# A minibinder for a bacterial histidine triad (HIT) protein

The binder covers a mostly helical surface of a bacterial histidine triad (HIT) protein. A helix near the target's C-terminus presents glutamates, leucines, a glycine and an arginine, and the end of another helix and several loops complete the site. Every structure and binding outcome here comes from prediction, and none has been measured.

Target sequence: MELHPQLAADCHELGRWPEGTLLLHKNAAVRWFILVPDTDATDLLDALPALQQNLLARCTAISKVLKEDLSYPKVNFGAIGNVVPQLHLHVIGRHQNDPCWPAPVWGHLQESREYEAAEVEGLKELFASRHRLLVDR

Starting binder, 70 residues: QDESEREAFADLIARALRVVQQDHDPGEMEELLEEFEEFVRRRGDAGLSARERRVADAQMRLLRRYRDAQ

At the start, binder helix 1 reaches from target S129 and R130, across G122, L123 and L70, to R31. Binder helix 3 meets target E116, A118 and E125. Each trial makes several swaps in the reference, the best design so far, and is compared with it.

## Trial 1: F9→K, D11→R, R51→M

These swaps give a far poorer predicted binder than the starting design. D11 in helix 1 and R51 in helix 3 form salt bridges with target R130 and E125, respectively. R11 only grazes the like-charged target R130, and M51 rests against target R137. K9 adds a salt bridge to target E125, where F9 simply packs, but this apparently cannot offset the lost pairs.

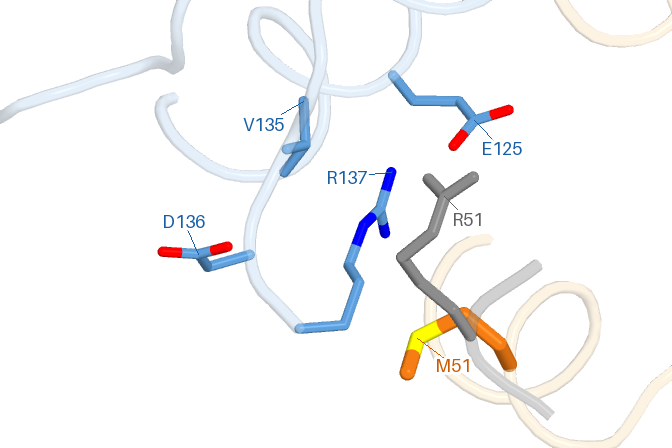
R51→M near target E125, V135 and R137, with the old side chain gray, the new one orange and target residues blue. Here and below, any dashes link polar atoms that lie close in one sampled model; the description keeps to bonds found in a majority of the models.

## Trial 2: A10→L, R18→T, Q22→R, V55→L

The result is a better predicted binder and becomes the reference. Where A10 meets only target R130, L10 lies against target E125, L126, S129 and R130, probably burying more nonpolar surface. Q22 has no steady contact, whereas the longer R22 hydrogen-bonds to the backbone of target L70 and S71 and leans on Y72 and H95.

In helix 3, L55 keeps the valine's contact with target E125 and adds E121. T18 gives up the arginine's hydrogen bond to the target D69 backbone. Elsewhere, the binder's hydrogen bond to target R31 passes from Q21 to the L17 backbone. The gain belongs to the set, since no swap is isolated.

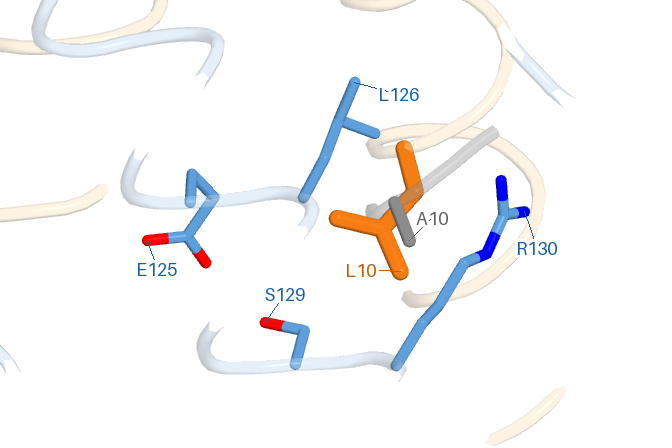
A10→L beside target E125, L126, S129 and R130.

## Trial 3: L10→A, R22→Q, G47→A, A50→P

This variant is a poorer predicted binder. A10 only brushes the patch that leucine covers, and Q22 keeps just the hydrogen bond to the target L70 backbone. Binder positions 47, in a loop, and 50, in helix 3, have no steady target contact before or after, so the two reversions are the likelier cause.

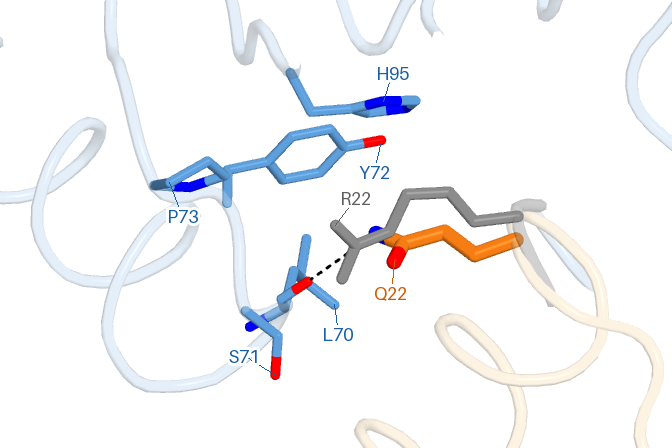
R22→Q beside target L70, S71, Y72 and H95.

## Trial 4: D11→W, V20→F, L62→F

Three aromatic swaps yield a much poorer predicted binder. W11 cannot keep the aspartate's salt bridge to target R130. F20 adds target R113 to the valine's contact with E119, while F62 keeps target E116 and trades A118 for E119. As in trial 1, losing D11 accompanies a large drop, although the added bulk may also matter.

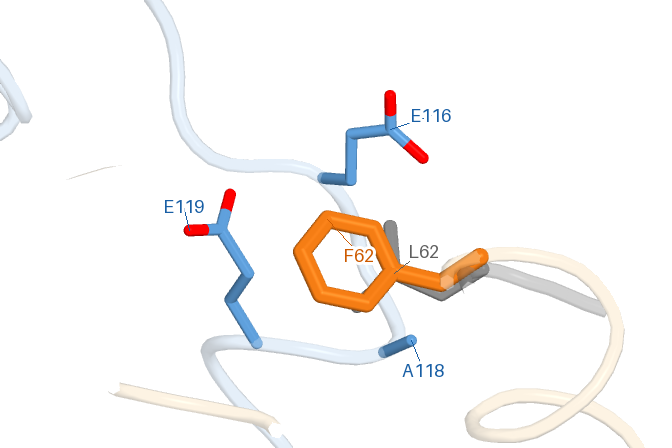
L62→F beside target E116, A118 and E119.

## Trial 5: I13→V, A14→L, L55→A

Together these make a far poorer predicted binder, with no reliable placement on the target. In the reference, I13 covers target G122 and E125, A14 sits against target D69 and L126, and L55 meets target E121 and E125. Shortening two side chains may leave gaps, while leucine may crowd the space that alanine occupies.

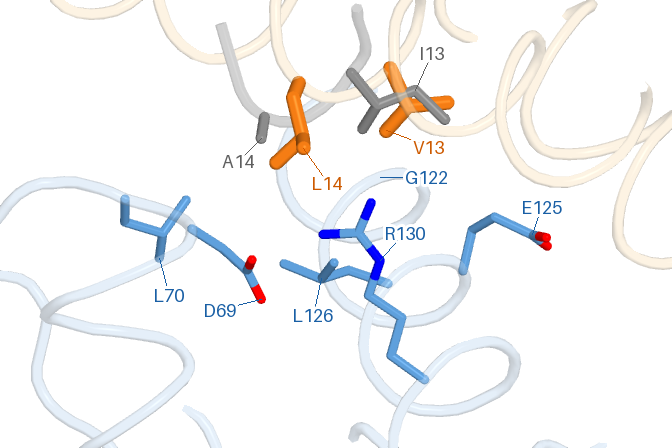
A14→L and I13→V near target D69, G122, E125 and L126.

## Trial 6: L10→I, L17→E, Q21→T

The design becomes a much poorer predicted binder, and its position on the target is uncertain. L17 normally nestles among target L70, E119, G122 and L123. Glutamate would put a charge beside leucines and another acid, a plausible penalty. Threonine may also be too short for Q21's hydrogen bonds to target R113 and the A28 backbone. The effect of I10 cannot be separated.

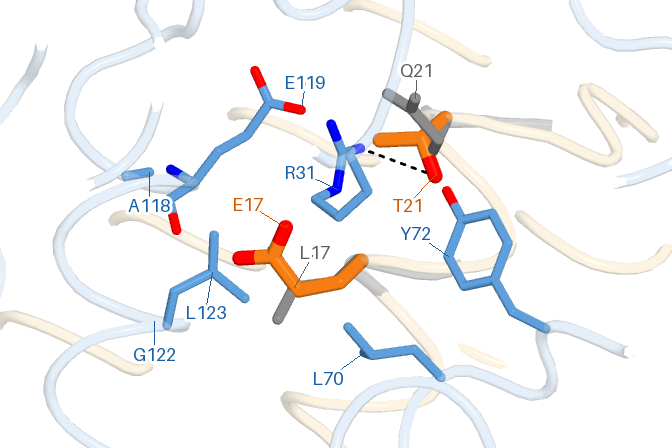
L17→E and Q21→T near target R31, L70, E119 and L123.

## Trial 7: E7→D, G47→A, A50→P

As a predicted binder, this variant is about level with the reference, which stays. D7, in helix 1, retains the glutamate's salt bridge to target R130 and adds a hydrogen bond to it through the binder backbone. A47 and P50 again make no steady contact. Either acid seems to serve at position 7.

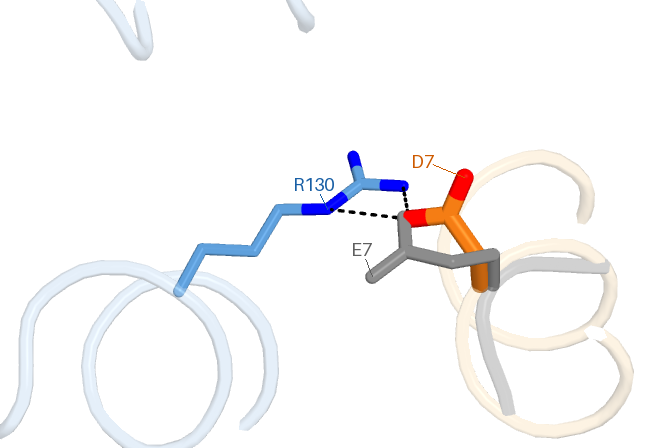
E7→D beside target R130.

## Trial 8: L10→W, Q21→Y, L62→R

A poorer predicted binder results. W10 covers the same residues as leucine and adds a hydrogen bond to target S129, but binder I13 loses target G122 and E125, and binder A14 loses target L126. The larger rings may prop helix 1 away. Y21 still touches target R31 but lacks the glutamine's hydrogen bonds. R62 lies against target E116 and E119 without forming a salt bridge.

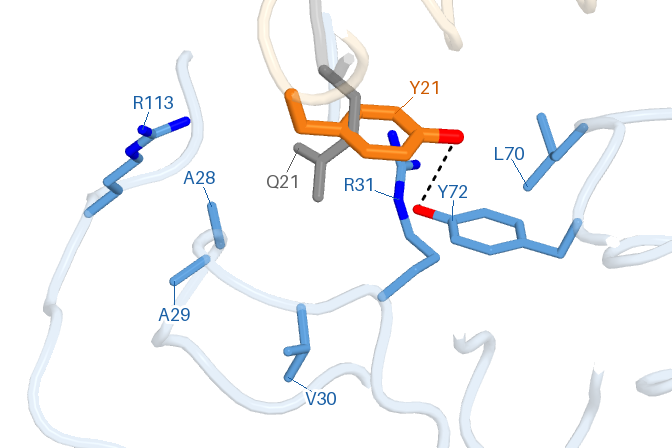
Q21→Y near target A28, R31 and R113.

## Trial 9: R6→K, E7→Y, Q21→V

This combination is a far poorer predicted binder. Y7 forfeits the salt bridge to target R130, and V21, with no polar group, loses the hydrogen bonds to target A28 and R113. K6, like R6, only skims target S129. The loss of polar anchors at both ends of helix 1 probably explains the drop.

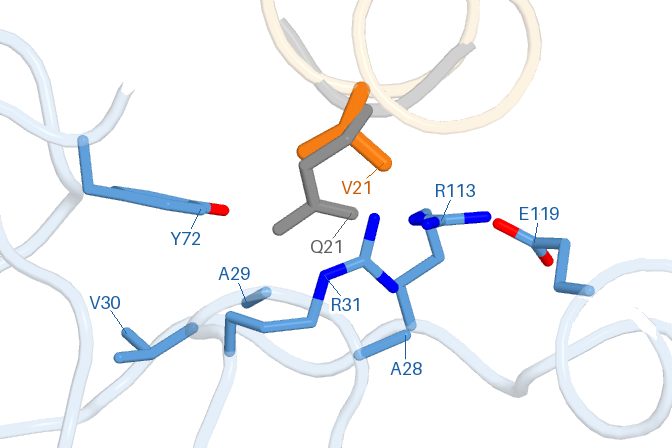
Q21→V near target A28, R31, Y72, R113 and E119.

## Trial 10: R6→Q, E7→Q, A58→K, R65→K

The variant is a comparable predicted binder and is not carried forward. Q6 remains marginal, and Q7 replaces the salt bridge to target R130 with a hydrogen bond. In helix 3, K65 preserves the bridge to target E116, and K58 forms one with target E121, where alanine only grazes A118. The swaps may each be tolerated, or gains and losses may cancel.

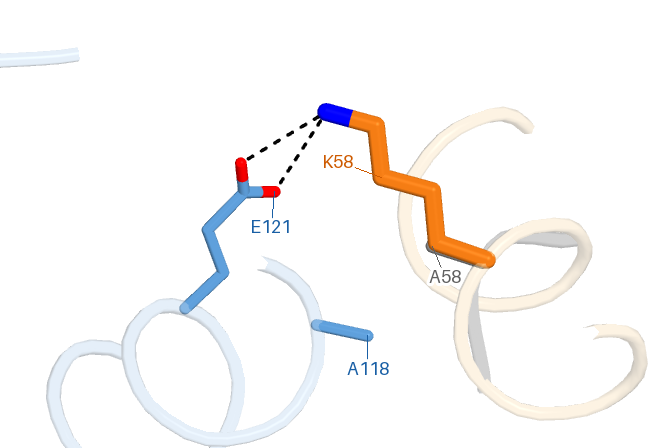
A58→K beside target A118 and E121.

## Trial 11: L17→T, R51→Y, A58→S, L62→N

These swaps leave a much poorer predicted binder whose contacts cannot be assigned reliably. Small polar residues replace L17, which meets target L70 and L123, and L62, which meets target E116 and A118. Tyrosine also lacks the charge that pairs R51 with target E125. Any of these could matter, probably more than the change at lightly engaged A58.

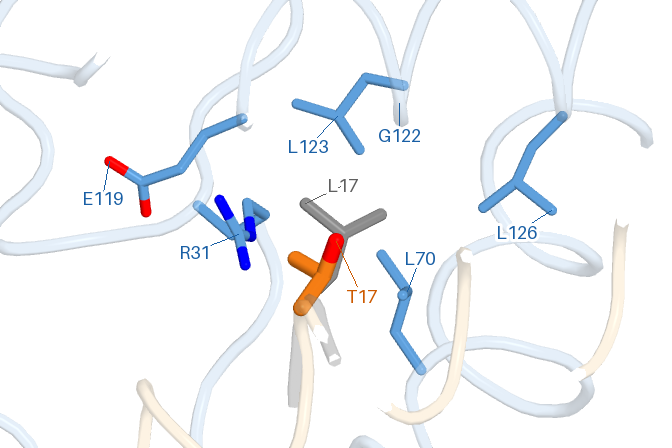
L17→T, laid onto the reference pose, near target L70, E119, G122 and L123.

## Trial 12: A14→R, R22→M, R65→Y, Y66→Q

Against the reference, this is a poorer predicted binder. M22 still lies against target Y72 and H95 but cannot donate arginine's hydrogen bonds. Y65 loses the salt bridge to target E116, and Q66 loses the tyrosine's hydrogen bond to target R113. R14 keeps alanine's contacts with target D69 and L126, so a long, flexible side chain can fit there, though binder D11 loses its bridge to target R130.

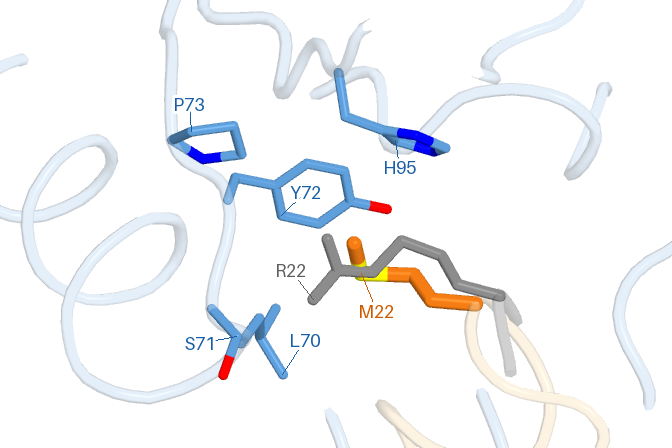
R22→M beside target L70, S71, Y72 and H95.

## Trial 13: I13→H, Q21→E, A58→F

The outcome is a far poorer predicted binder, without a dependable model of the complex. Histidine would put a polar ring where I13 covers target G122. Glutamate lacks the amide donor that Q21 offers the target A28 backbone, and F58 would add bulk near target A118. Which change dominates is unresolved.

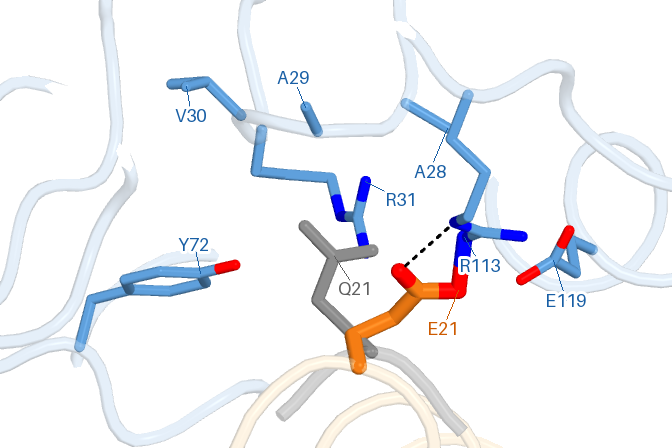
Q21→E near target A28, R31, R113 and E119.

## Trial 14: L10→G, L17→A, L55→Q

Replacing these three leucines gives a much poorer predicted binder that finds no clear position on the target. In the reference they span target L70 and much of the helix from E119 to R130. The swaps probably strip away central nonpolar packing, and glycine may also destabilize binder helix 1.

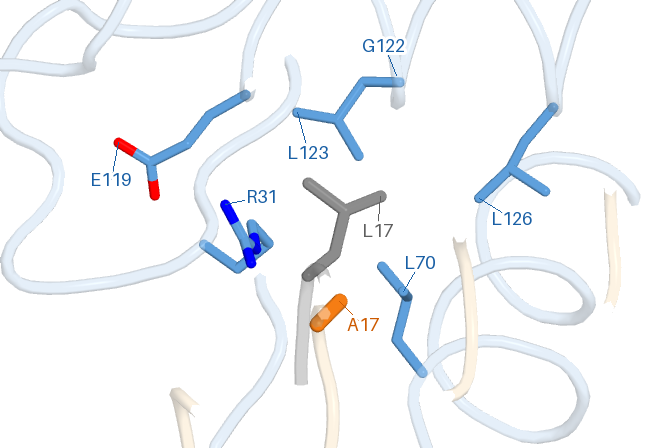
L17→A, laid onto the reference pose, near target L70, G122 and L123.

## Trial 15: E7→D, E28→K, L33→V

This set makes a better predicted binder and becomes the reference. As in trial 7, D7 keeps the salt bridge to target R130 and adds a backbone hydrogen bond. Binder positions 28 and 33, in helix 2, have no steady target contact before or after, and binder V20 loses its contact with target E119. The contacts do not explain the gain, since E7→D with other partners leaves the outcome unchanged. An indirect effect through helix 2 is possible.

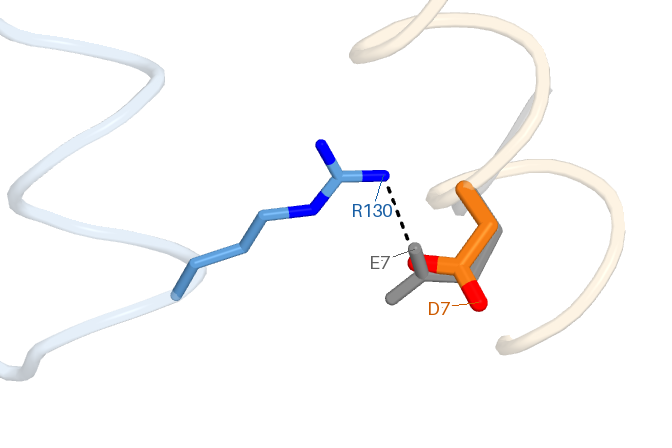
E7→D next to target R130.

## Trial 16: I13→L, A14→D, R65→L

Compared with the new reference, the variant is a far poorer predicted binder, and its docking is uncertain. D14 would place an acid where alanine touches target D69 and L126, inviting repulsion. L65 cannot keep the salt bridge to target E116, and L13 may fit over target G122 differently from isoleucine.

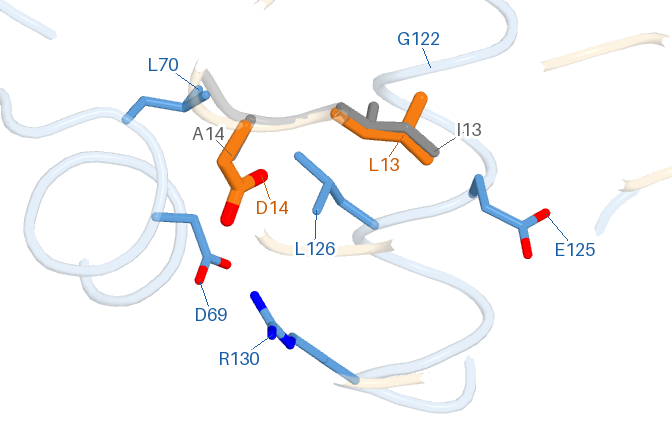
A14→D and I13→L, laid onto the reference pose, near target D69, G122, E125 and L126.

## Trial 17: A14→Y, L62→E, R65→S

A much poorer predicted binder emerges, with no trustworthy arrangement on the target. Tyrosine may be too bulky and rigid for A14's place against target D69 and L126. E62 would bring negative charge to where leucine meets target E116 and E119, just as S65 removes the positive partner of target E116.

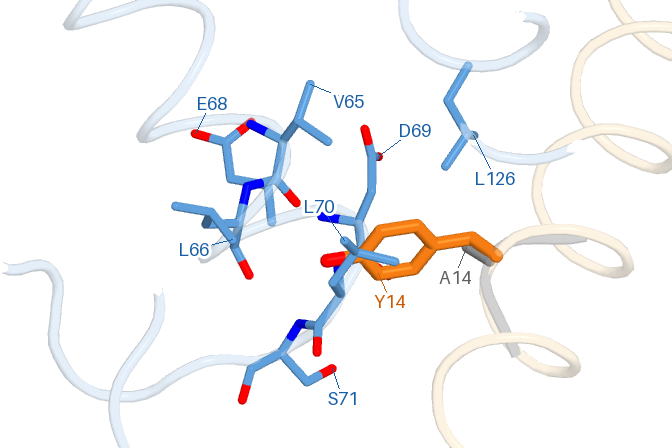
A14→Y near target D69, L70 and L126.

## The resulting design

The best design is the reference from trial 15, a far better predicted binder than the start, with a confidently modelled interface. It carries A10→L, R18→T, Q22→R and V55→L from trial 2, plus E7→D, E28→K and L33→V.

Final binder sequence: QDESERDAFLDLIARALTVVQRDHDPGKMEELVEEFEEFVRRRGDAGLSARERRLADAQMRLLRRYRDAQ

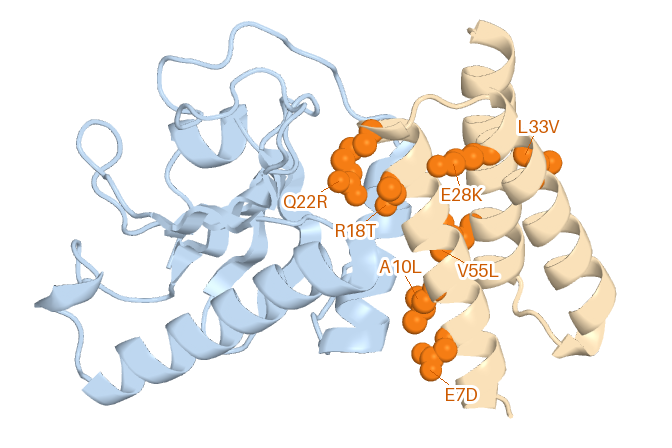
The whole final complex, with the target pale blue, the binder pale orange and side chains that differ from the start as orange spheres.

## What this target wants from a binder

The predictions favor a nonpolar center ringed by polar contacts, though every preference is inferred from grouped swaps. The center uses medium aliphatic side chains, binder L10, I13, L17, L55 and L62, along the target helix from A118 to R130, with a small alanine at position 14.

Around it, they favor acids at binder positions 7 and 11 facing target R130, and bases at 51 and 65 facing target E125 and E116. Glutamine at 7 and lysine at 65 appear tolerable in the combination tried. Binder Q21 and R22 supply hydrogen-bond donors to the target backbone at A28, L70 and S71, and binder Y66 hydrogen-bonds to target R113.

The predictions disfavor shrinking the central side chains or making them polar, enlarging position 14, removing the donors at 21 and 22, and replacing the acid at 11. They also argue against acids at binder positions 14, 17 and 62, where the target is already negatively charged.